# Designing a minibinder against a DUF6998 domain-containing protein

The target, a DUF6998 domain-containing protein from Rhodobacterales: MPIFLDLPEAVNTLFEARADLETQFMGSGLKFTLDGKLVGDIGEAIASQAFDLEIIANNSPGIDALTADGKTVQIKATGNPKGAAHFRPNDTGAEFLIVLLLDYRNRRAEVVFNGPEAGVRAYLIENTTFTSQRSVSVSKLRTMQKGNLAAAQLPLILKTEA

The starting binder, 74 residues long: QDFDFAELEQDADGEYYIRFYKNGKALVVRLSEQQGRQLAEALADDDDDDRLDELFAHYNDILDAFDRQLRRQQ

The binder's first strand pairs, backbone to backbone, with target Ser135 and Ser137. Its first helix reaches target Arg88, while its second lies across target Ala84 and His86, with acidic side chains meeting target Lys76 and Lys82. All structures here are computed, so every effect on binding is a prediction rather than a measurement.

## D46E

What does lengthening the binder's loop residue Asp46 do? Predicted affinity stays about the same. The salt bridge with target Arg88 gives way to a backbone hydrogen bond with that residue, perhaps an even trade. Asp46 stays.

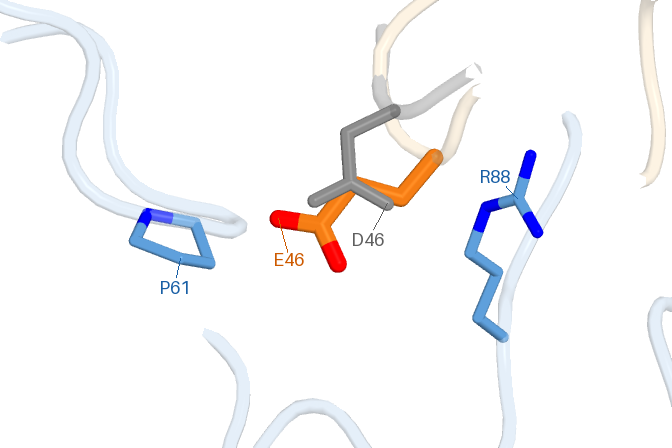
D46E beside target Pro61 and Arg88, with the old side chain gray, the new one orange and target residues blue. Each close-up shows one of several predicted models, with close polar atoms joined by dashes; the text counts only contacts that most of the models share.

## F3Q

Can glutamine replace Phe3, just before the binder's first strand? The mutant is a poorer predicted binder and is set aside. Phe3 rests against target Ala84 and Ser137, whereas the glutamine version has no reliable placement. A flexible, polar side chain probably covers this patch less well.

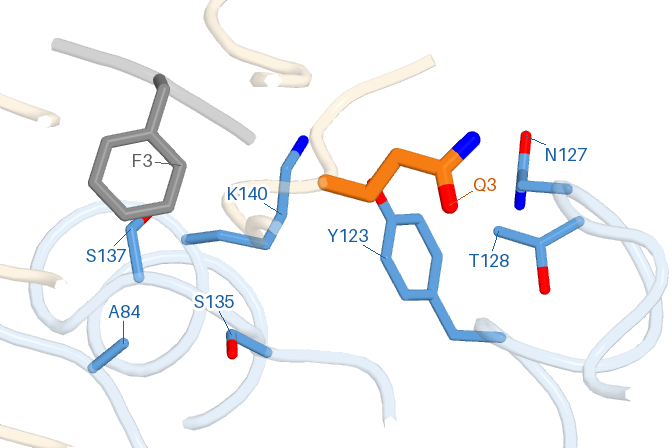
F3Q laid onto the earlier design's pose, with target residues including Ala84 and Ser137.

## A6I

How does isoleucine fare at binder position 6? The modelled interface deteriorates, so alanine remains. Ala6 pairs its backbone with target Ser135, and the mutant cannot be positioned with confidence. Although isoleucine generally suits strands, its bulk may crowd this pairing.

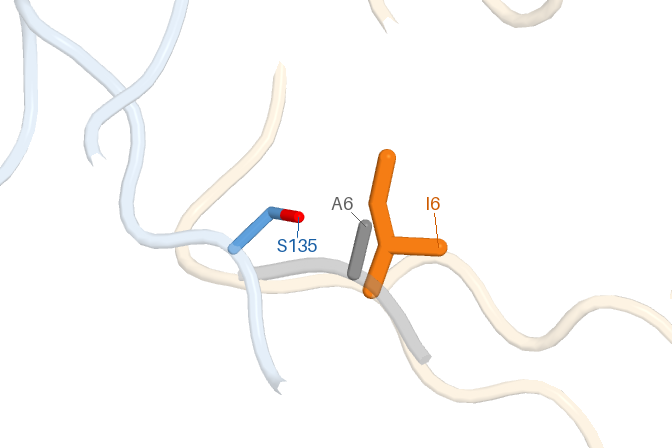
A6I beside target Ser135.

## E9Y

What if the binder's strand residue Glu9 becomes tyrosine? Predicted affinity is essentially unchanged, and Glu9 stays. Its hydrogen bond to target Ser132 and salt bridge with target Arg134 disappear, and tyrosine finds no lasting partner, suggesting that these links are dispensable here.

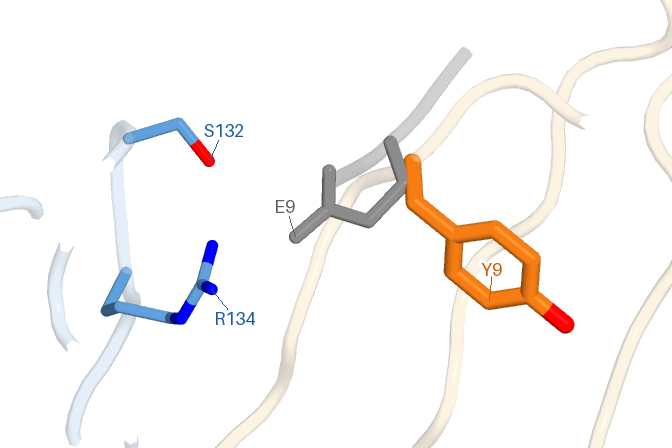
E9Y with target Ser132 and Arg134.

## N60V

Does valine suit position 60 in the binder's second helix? Predicted affinity increases, making this the best design so far. Valine gives up asparagine's hydrogen bond to target Asn80 but still lies against target Lys82, and binder Asp49 gains a salt bridge with target Arg88. A nonpolar group may better match the lysine's hydrocarbon stem.

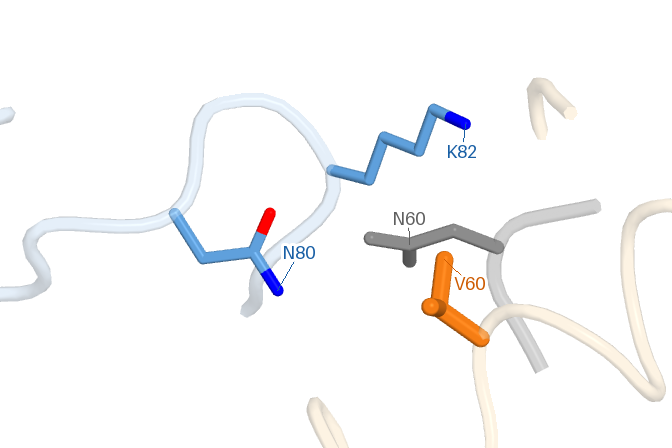
N60V with target Asn80 and Lys82.

## D49K and D50Y

What happens when two acids in that helix become lysine and tyrosine? The mutant underperforms in silico and is dropped. Binder Asp49 forms salt bridges with target Lys76 and Arg88, while Asp50 sits against target Gly36 and Lys37. With both replaced, no dependable bound arrangement emerges. Charge repulsion at 49 or crowding at 50 could be responsible.

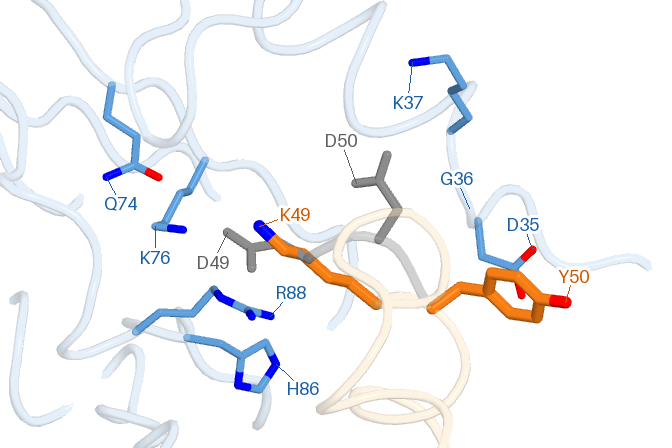
D49K and D50Y among target residues including Gly36, Lys37, Lys76 and Arg88.

## L8F and E41I

What comes of phenylalanine in the binder's first strand and isoleucine in its first helix? The mutant performs about equally in silico, and neither change is kept. Position 8 touches target Gln133 before and after, while position 41 has no consistent contact either way. Gains and losses along the second helix may cancel out.

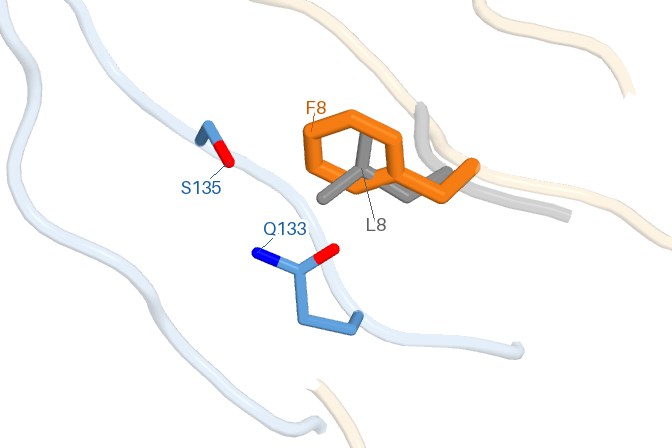
L8F with target Gln133 and Ser135.

## F56K

Can lysine stand in for Phe56 in the binder's second helix? Predicted affinity decreases sharply, so Phe56 stays. Its ring covers target Ala84, His86 and Ser135, whereas the lysine mutant has no convincing fit. The likely cost is losing a broad packing surface while forcing a charge into the interface.

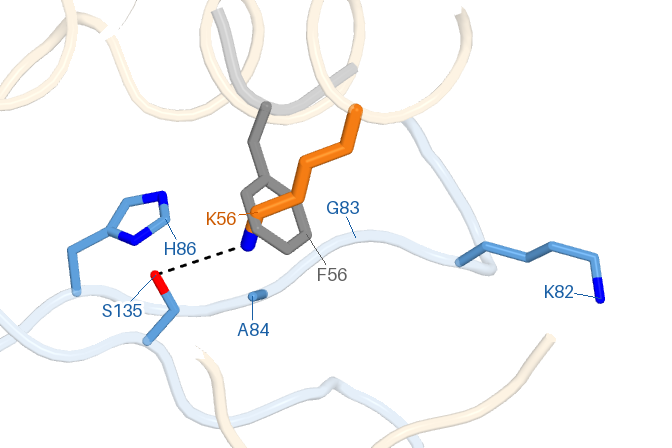
F56K with target residues including Ala84, His86 and Ser135.

## L8F and L52F

What if binder Leu8 and Leu52 both become phenylalanine? The modelled interface improves, and both changes carry forward. In the second helix, Phe52 keeps leucine's contacts with target His86 and Gln133, while Phe8 only grazes target Ser132 and Gln133. Binder Phe3 and Asp53 gain packing against target Ala84 and His86, respectively. An aromatic ring beside the histidine plausibly helps, but L52F is not tested alone against the best design so far.

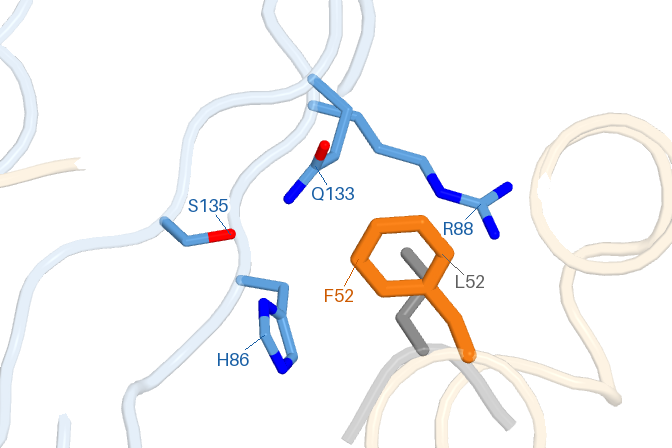
L52F with target His86, Arg88, Gln133 and Ser135.

## L43N and F52G

How do asparagine at binder position 43 and glycine at 52 fare together? They give a poorer predicted binder and are discarded. Asn43 keeps leucine's contacts and adds a hydrogen bond to target Gln133, but Gly52 scarcely reaches target His86. Lost ring packing and a more flexible helix may explain the result, though Asn43 could contribute.

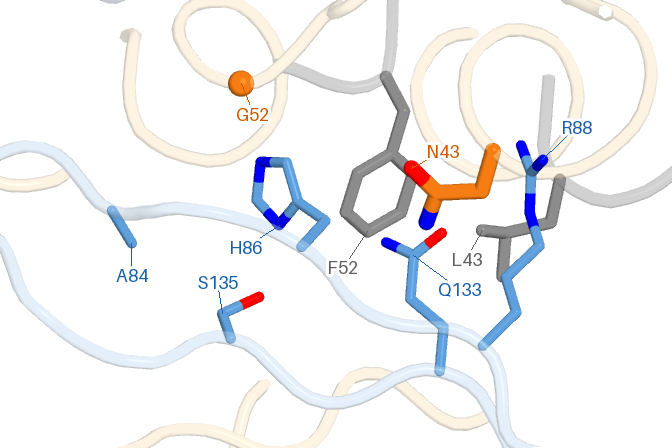
L43N and F52G with target residues including His86, Arg88 and Gln133.

## F8L and V60N

What follows from restoring the binder's original Leu8 and Asn60? The mutant underperforms severely in silico, so Phe8 and Val60 remain. Phe8 brushes target Ser132 and Gln133, and Val60 leans on target Lys82; without them, the binder's placement is uncertain. The direction agrees with the earlier N60V result, but these modest contacts do not explain the size of the drop.

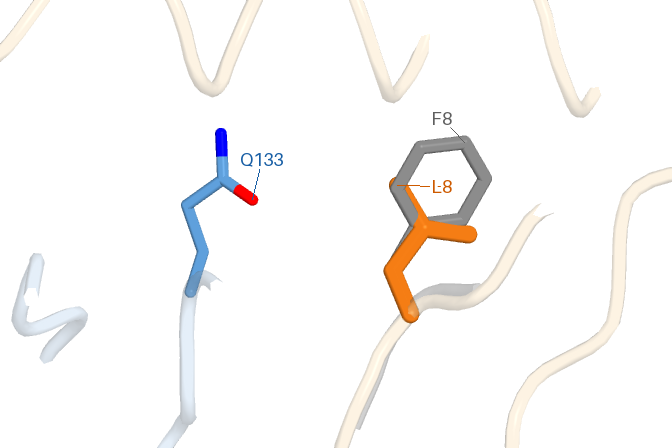
F8L beside target Gln133.

## L43A

What does trimming Leu43 in the binder's first helix do? The mutant is a better predicted binder and becomes the best design so far. Alanine preserves the backbone hydrogen bond to target Arg88 and the contact with target Gln133, while binder Phe8 gains a backbone hydrogen bond to target Ser132. Less bulk may let the strand settle.

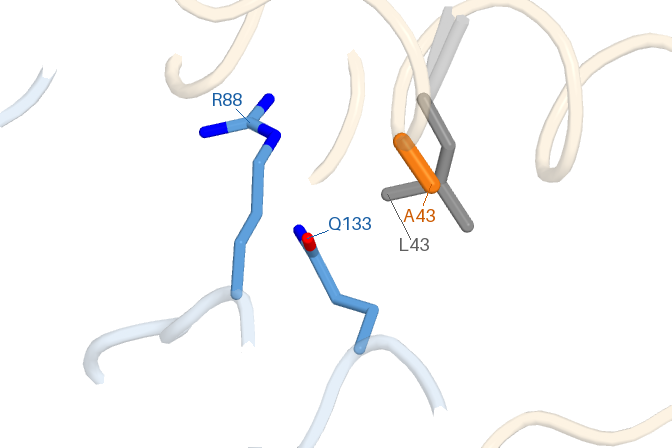
L43A with target Arg88 and Gln133.

## D4S and E7D

Do shorter side chains suit binder strand positions 4 and 7? Predicted affinity decreases, and neither is adopted. Ser4 retains backbone pairing with target Ser137 but loses aspartate's packing and salt bridge with target Lys140. Asp7 keeps the salt bridge with target Arg134 but loses glutamate's packing there and on target Thr128. Binder Glu9 also loses its links. Both charge and reach may matter.

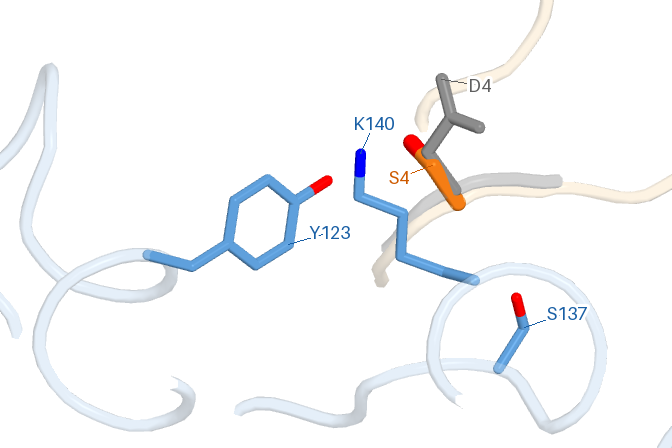
D4S with target Tyr123, Ser137 and Lys140.

## A57G

What if Ala57 in the binder's second helix loses its methyl group? The modelled interface holds roughly level, and alanine stays. Either residue only skims target Asn80, suggesting a peripheral position.

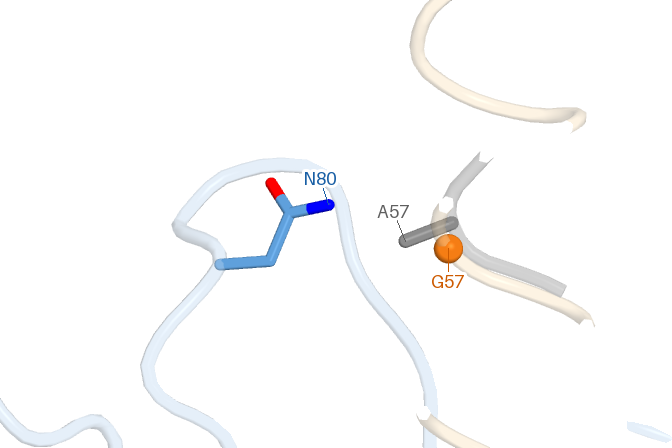
A57G beside target Asn80.

## A42Y and D50N

How does the binder respond to tyrosine at 42 and asparagine at 50? The mutant outperforms the best design so far in silico and replaces it. Where Asp50 touches target Gly36 and Lys37, Asn50 nestles against target Gly36 and Val39 and hydrogen-bonds to the backbones of target Gly40 and Ala77. Tyr42 loses alanine's backbone hydrogen bond to target Arg88 and makes no persistent contact. Asparagine's ability to donate hydrogen bonds may be the advantage, although the two changes are not separated.

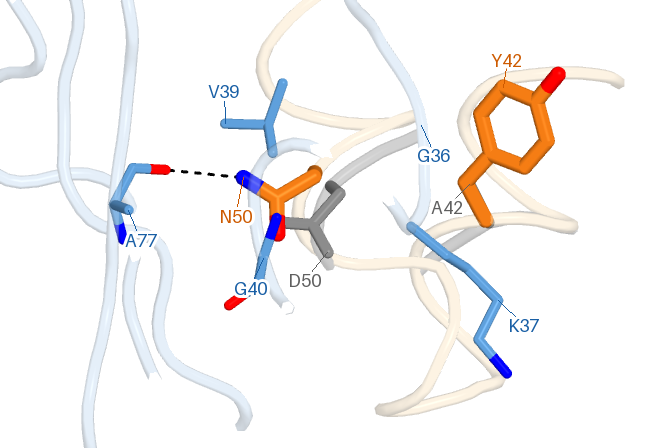
D50N and A42Y with target Gly36, Lys37, Val39, Gly40 and Ala77.

## F3P

Can proline take the place of binder Phe3? The modelled interface deteriorates, so phenylalanine stays. The backbone hydrogen bond to target Ser137 survives, but packing against target Ala84 and Ser137 is lost. As with F3Q, the aromatic surface appears to be what is missing.

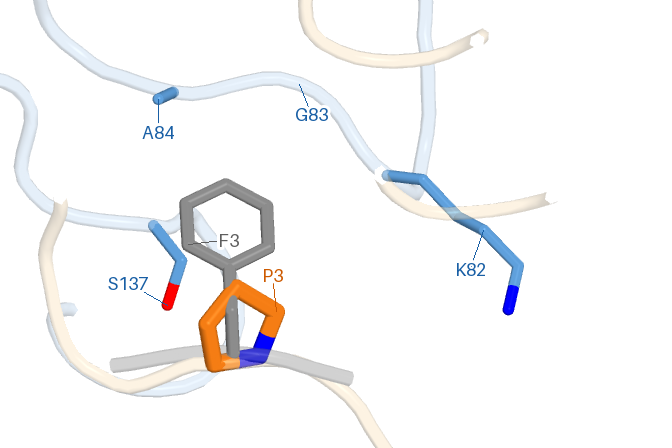
F3P with target Lys82, Gly83, Ala84 and Ser137.

## The final design and what this target wants

The best design overall carries L8F, A42Y, L43A, D50N, L52F and N60V: QDFDFAEFEQDADGEYYIRFYKNGKALVVRLSEQQGRQLAEYAADDDDDNRFDELFAHYVDILDAFDRQLRRQQ

It is a far better predicted binder than the starting design, and its interface is modelled with confidence.

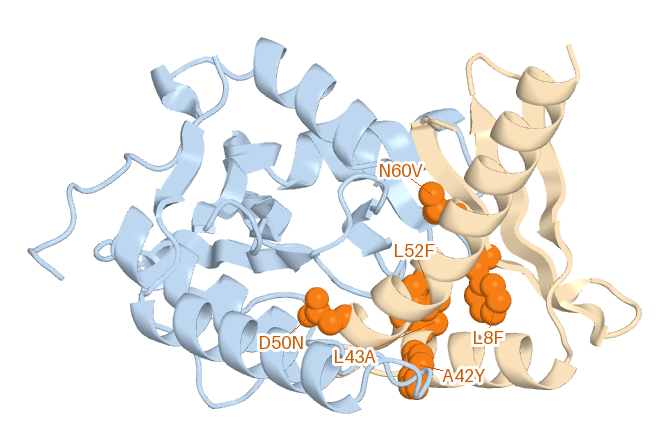
The whole final complex, with the target pale blue, the binder pale orange and side chains that differ from the start as orange spheres.

The predictions favor a binder strand paired with target Ser135 and Ser137, with a small alanine at position 6 and the acids Asp4 and Glu7 facing target Lys140 and Arg134. They favor aromatic rings at binder positions 3 and 56, and probably 52, covering the surface around target Ala84 and His86. Binder Phe5 also rests on target Tyr123, though its importance is untested.

Around this core, the preferred binder has a small residue at 43, nonpolar valine at 60 and, on the evidence of paired changes, an acid at 49 and a neutral amide at 50. Positions 9, 46 and 57 tolerate the substitutions tried. The predictions argue against removing the core rings, adding bulk at 6 or placing lysine at 56, and possibly against a positive charge facing target Lys76 and Arg88.